Variants of a minibinder against a UPF0033 domain-containing protein

The target is a UPF0033 domain-containing protein from Bacillota.

Target sequence: MKIDTFGTSCPQPVLMTKKALETNPGSVEVIVDNNTSKTNVKKFLTSKGYSVEIETHDDISTIKGLK

Starting binder sequence: SLKMMIKNLLLRKARELFRRYMKAGPKNFDGEGFVREFKPIFLKNLRRVEAAGELDDDIEDVEIIFGMFIHDAKTWPPRAVLESALKFAEYILP

The predicted pose of the binder on its target:
Amino acid sequence: MKIDTFGTSCPQPVLMTKKALETNPGSVEVIVDNNTSKTNVKKFLTSKGYSVEIETHDDISTIKGLK
Amino acid sequence: SLKMMIKNLLLRKARELFRRYMKAGPKNFDGEGFVREFKPIFLKNLRRVEAAGELDDDIEDVEIIFGMFIHDAKTWPPRAVLESALKFAEYILP
Repeated sequence: MKIDTFGTSCPQPVLMTKKALETNPGSVEVIVDNNTSKTNVKKFLTSKGYSVEIETHDDISTIKGLK
Repeated sequence: SLKMMIKNLLLRKARELFRRYMKAGPKNFDGEGFVREFKPIFLKNLRRVEAAGELDDDIEDVEIIFGMFIHDAKTWPPRAVLESALKFAEYILP
């Protein structure tokens, strides 16, 4: 499951992530373009039981959640 | 539908609340206070949609996201706080 939230701001990145999790995926990948979204998406994925890994290039972060 | 009526109610409440908080002026706008006051209004009305069987979302998740919104709104310009509140309603009640 891959979600691109580029150009959006709170609460859209987390709301888009929440919607993607409705199918209870084993893995999810969320692209964010700011620190606020990065922090909030990480917190939300952790709250839903995902282990989170983050990789950042040029202020764009890829947040990977694994169950 | 009840979902549409509740969405329109929440959009109106957000704008009414925004106007009240803007009385302090844009430099003194209490974004955290705005979101803290909007949250129970939003959740109470979501529970009405849930009781009617029209809500697919988990209200617990909405509460978590509101906590993030309260924290983030502390430093935002007033228009961004209002826009985020409106988008919240539109996303949860499409």

All structures and binding outcomes here are computational predictions of the interface, and none is measured.

Problem: Compared with the starting design, does the S84G variant have improved predicted binding?

Solution: No, predicted binding is on a par, and the starting design remains the current lead. S84, in binder helix 4, hydrogen-bonds to the backbone of target C10. Glycine gives up that bond and only grazes target C10 and P11, which suggests the bond is dispensable.

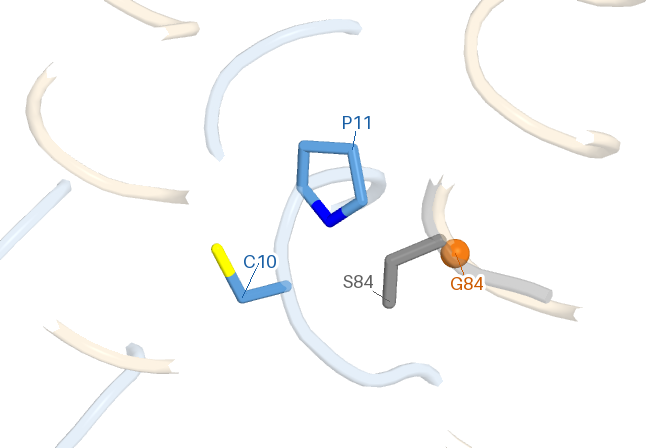
S84G beside target C10 and P11, with the old side chain in gray, the new residue in orange and the target in blue. Dashes in these pictures mark polar contacts in a single prediction; the text counts only contacts that most of the models share.

Problem: Would the W76M/F88M variant be a stronger or a weaker candidate for binding?

Solution: Stronger, the prediction suggests, and it becomes the current lead. In a binder loop, W76 rests against target C10, which M76 only brushes. In helix 4, M88 keeps the contact F88 makes with target P11 and adds L15. Binder I65 and F69 also gain target P11, and binder D72 gains target C10. Flexible methionines may let the surfaces settle together better than rigid rings do, though neither change is tested alone.

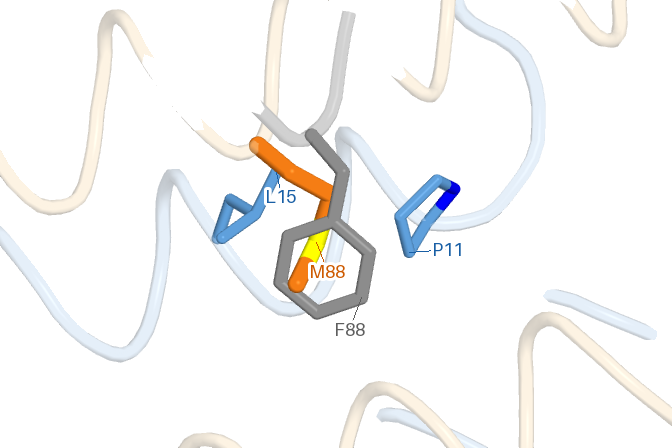
F88M with target P11 and L15.

Problem: What is the predicted binding consequence of I64M?

Solution: Greatly enhanced binding in the model, making this the current lead. I64, in binder helix 3, hardly reaches target F44 and S47, whereas methionine lies against both. Its longer, unbranched side chain probably spans a gap to the aromatic ring on this target helix.

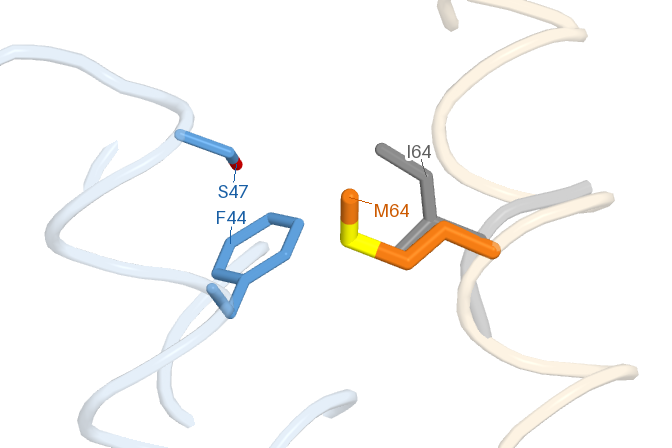
I64M with target F44 and S47.

Problem: Assume S84G is introduced into this lead. Is binding predicted to drop?

Solution: No, it is predicted to rise, and the change is carried forward. Here binder S84 hydrogen-bonds to both target Q12 and the C10 backbone. Glycine loses both bonds, but binder F69 gains contact with target C10, while binder I65 leaves target P11. Removing the side chain may give the target loop room to settle. Since the same change is neutral in the starting design, its benefit appears to depend on the surrounding residues.

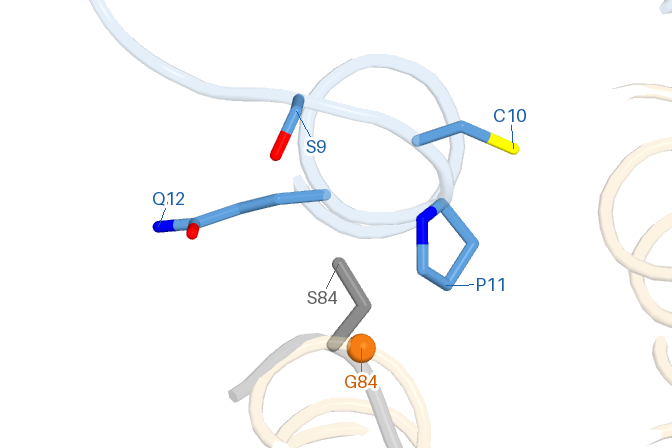
S84G with target S9, C10, P11 and Q12.

Problem: How does M76T/G84M affect the binder's predicted affinity?

Solution: Predicted affinity decreases sharply, so the current lead stands. Binder T76 lacks the contact that M76 now makes with target C10. M84 presses against target C10 and P11, and binder F69 loses both. The bulk at 84 may crowd F69 away from the target, although the shorter side chain at 76 could share the blame.

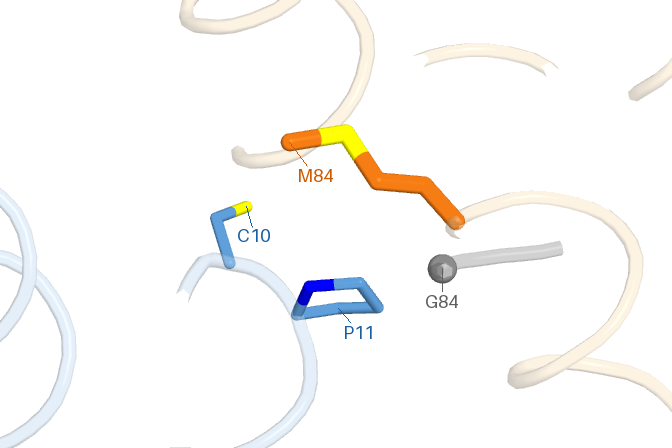
G84M with target C10 and P11.

Problem: M68S/M76Q: keep or toss, binding-wise?

Solution: Toss; predicted binding worsens greatly. M68, in binder helix 3, lies across target V14, N40 and K43, while the small serine only skims C10 and N40. Binder Q76 trades methionine's packing against target C10 for a hydrogen bond to its backbone. Lost nonpolar coverage is a likely cause, but the two changes cannot be separated.

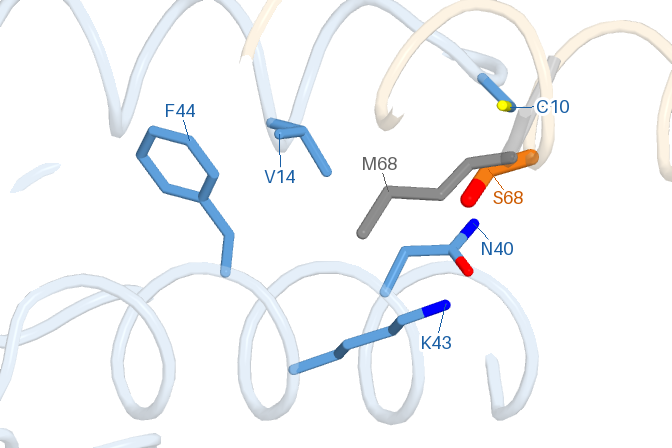
M68S with target C10, V14, N40, K43 and F44.

Problem: Compared with the current lead, does I92Q improve predicted binding?

Solution: No, predicted binding is on a par, and the lead is unchanged. I92, in binder helix 4, sits against target L15 and K18. Glutamine replaces those contacts with a hydrogen bond to K18, apparently an even trade, since lysine offers both a nonpolar stem and a polar tip.

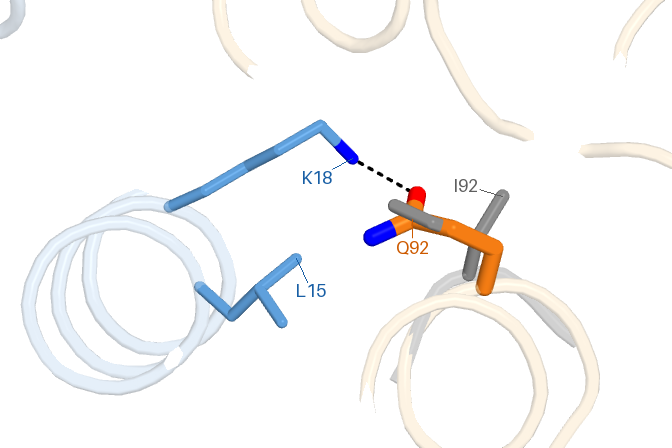
I92Q with target L15 and K18.

Problem: Would K87T/I92E be a stronger or a weaker candidate for binding?

Solution: Neither; it is predicted to be equivalent and is not carried forward. In binder helix 4, T87 touches target Q12 just as lysine does. E92 swaps isoleucine's packing for a salt bridge with target K18. The charge pairing may only make up for the lost contact with target L15.

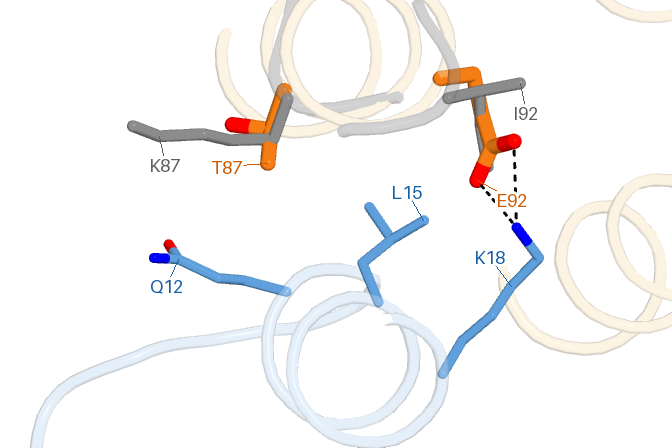
K87T/I92E with target Q12, L15 and K18.

Problem: In short, what does D72M/K87Q mean for binding?

Solution: Reduced binding is predicted, and the current lead stays. D72, in binder helix 3, touches target C10 and T36 and hydrogen-bonds to N40. Methionine keeps the packing but loses the bond, while binder Q87 still meets target Q12. A nonpolar side chain may suit the polar T36 and N40 poorly, though this pair does not isolate the effect.

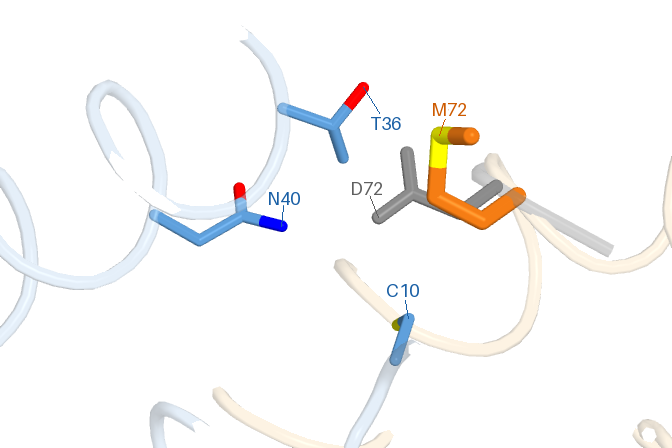
D72M with target C10, T36 and N40.

Problem: Assume F18Y/E50I/D57T is introduced. Is binding predicted to drop?

Solution: No, it is predicted to rise, and all three changes enter the current lead. Binder positions 18 and 50, in helices 1 and 2, make no lasting target contact before or after. In a binder loop, D57 forms a salt bridge with target K18 but lies near the negative target E22. Neutral threonine hydrogen-bonds to K18 without that repulsion, and binder D58 and D61 gain salt bridges to target K48 and K18, respectively. Better charge pairing is a plausible explanation, but no single change can be credited.

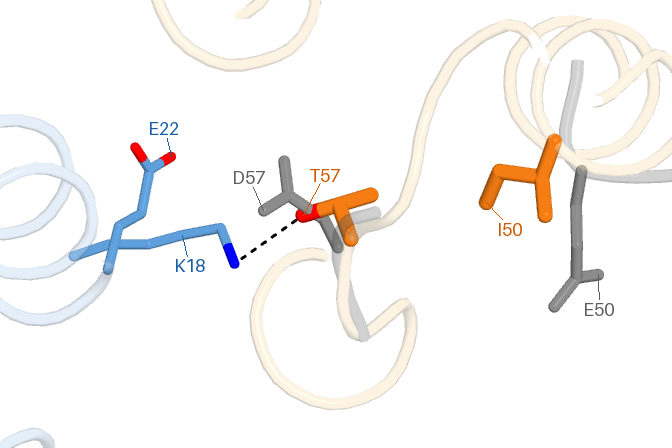
D57T and E50I, with target K18 and E22.

Problem: What effect is M64L/G84Y expected to have on affinity?

Solution: Predicted affinity decreases, so neither change is kept. Binder L64 still touches target F44 but, unlike methionine, misses S47. Y84 lies against target C10 and P11, and binder F69 loses both, as it does with M84. Crowding at 84 and shorter reach at 64 may each contribute.

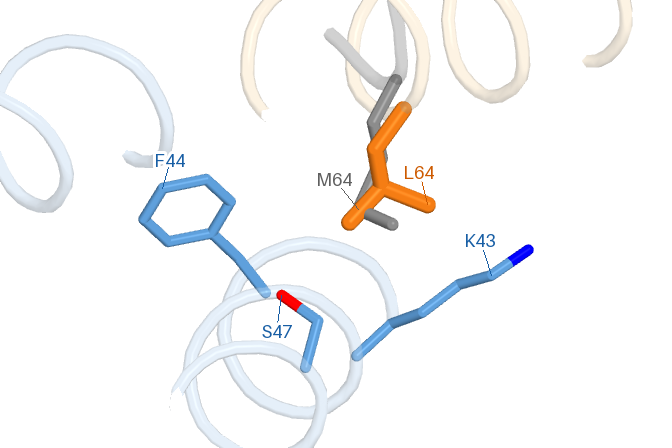
M64L with target K43, F44 and S47.

Problem: F69I/K87Q/Y91Q: keep or toss, binding-wise?

Solution: Either. Predicted binding is about the same, so the current lead stays. Binder I69 preserves the contacts with target C10 and P11, and binder Q87 the one with target Q12. In helix 4, binder Y91 covers target L15, M16 and K19; glutamine keeps L15 and adds a hydrogen bond to Q12, which may offset the lost packing. Binder M76 also loses target C10.

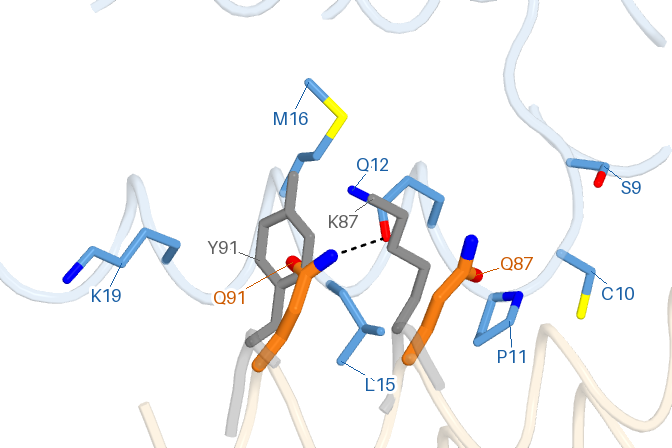
Y91Q and K87Q with target S9 to Q12, L15, M16 and K19.

Problem: Set against the current lead, does Y91M have improved predicted binding?

Solution: No, the two are predicted to be on a par, and tyrosine is retained. Binder M91 keeps target L15 and M16 but lets go of K19. This suggests that neither the aromatic ring nor the K19 contact is essential.

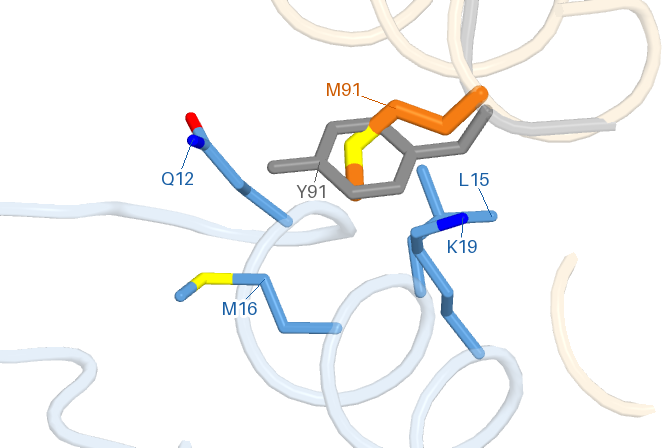
Y91M with target Q12, L15, M16 and K19.

Problem: Would D58N make a stronger or a weaker candidate?

Solution: Neither; it seems equivalent in the model, and the lead holds. D58, in a binder loop, forms a salt bridge with target K48, whereas neutral asparagine only brushes target K18 and K48. The bridge may add little because binder D61 also pairs with K48.

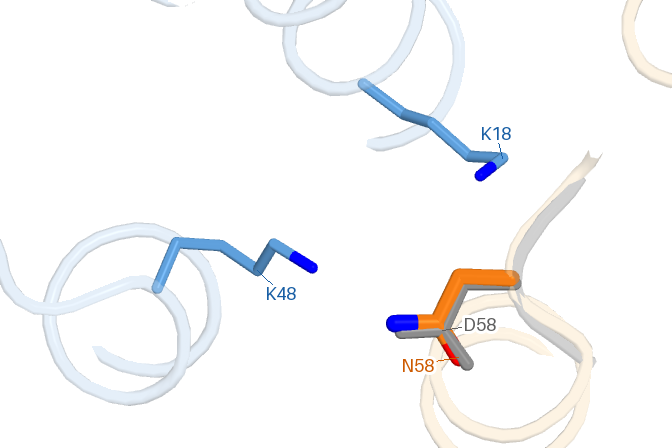
D58N with target K18 and K48.

Problem: What is the binding consequence of D58S?

Solution: Essentially unaltered binding is predicted, so aspartate stays. Serine also gives up the salt bridge to target K48 and makes only glancing contact with target K18, further suggesting that a charge at binder position 58 is optional.

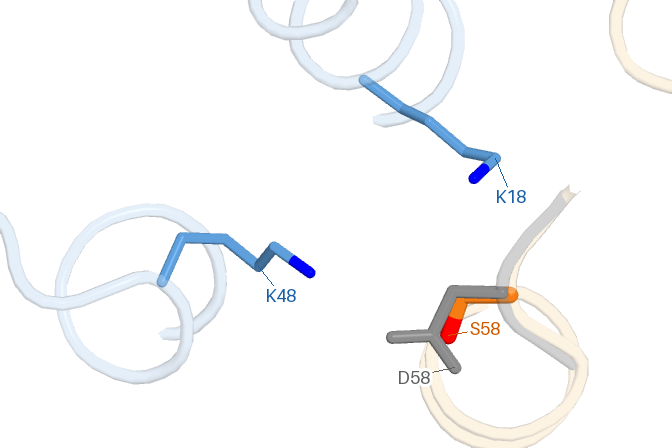
D58S with target K18 and K48.

Problem: Assume D72H is introduced. Is binding predicted to drop?

Solution: No, it is predicted to stay level, and the current lead remains. Binder H72 keeps target C10 and T36 without the hydrogen bond to N40. Elsewhere, binder Y91 gains a hydrogen bond to target Q12, and binder M76 loses target C10. Losing the N40 bond is therefore unlikely to explain the D72M/K87Q result by itself; histidine may be tolerated because it is still polar.

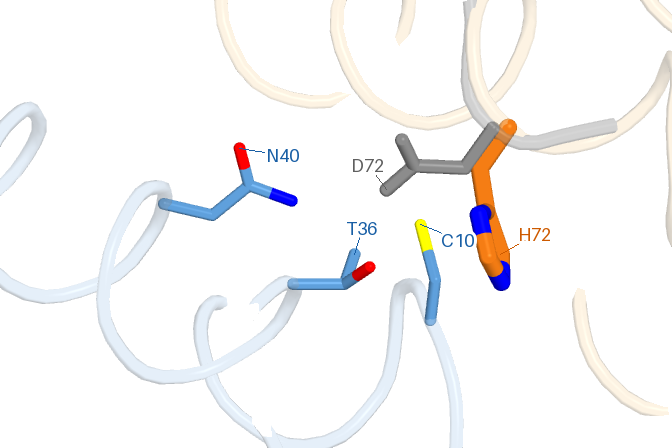
D72H with target C10, T36 and N40.

The best design overall carries F18Y/E50I/D57T/I64M/W76M/S84G/F88M. It is predicted to bind far better than the starting design, and its interface is modelled with confidence.

Final binder sequence: SLKMMIKNLLLRKARELYRRYMKAGPKNFDGEGFVREFKPIFLKNLRRVIAAGELDTDIEDVEMIFGMFIHDAKTMPPRAVLEGALKMAEYILP

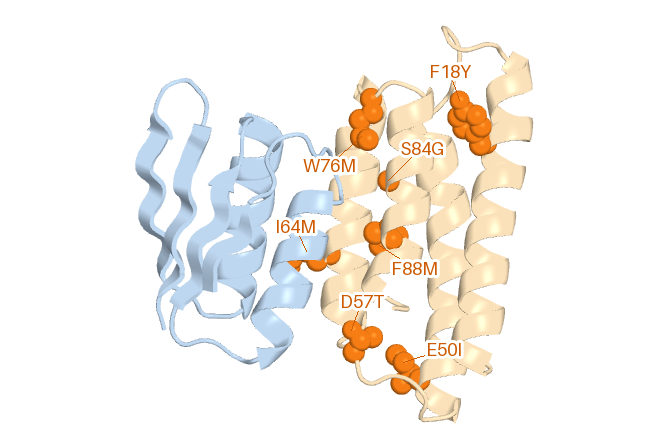
The final complex, with the target in pale blue, the binder in pale orange and the side chains that differ from the start as orange spheres.

Against this target, the predictions favor long, flexible, nonpolar side chains at the center of the interface. Binder M64 against target F44 and S47 is the clearest case. Binder M68 covers target V14, N40, K43 and F44, while binder I65 and M88 together cover target P11, V14 and L15. At the target's C10 and P11 loop, the favored arrangement has a nonpolar binder residue at 69, methionine at 76 and glycine at 84.

Around this center, the predictions lean toward a polar residue at binder 72 and a neutral hydrogen-bonding one at 57, near target E22, with binder D61 pairing with target K18 and K48. Binder positions 58, 87, 91 and 92 accept several kinds of side chain. The things to avoid, each inferred from combined changes, are bulk at 84, shorter side chains at 64 or 68, polar replacements at 76 and methionine at 72.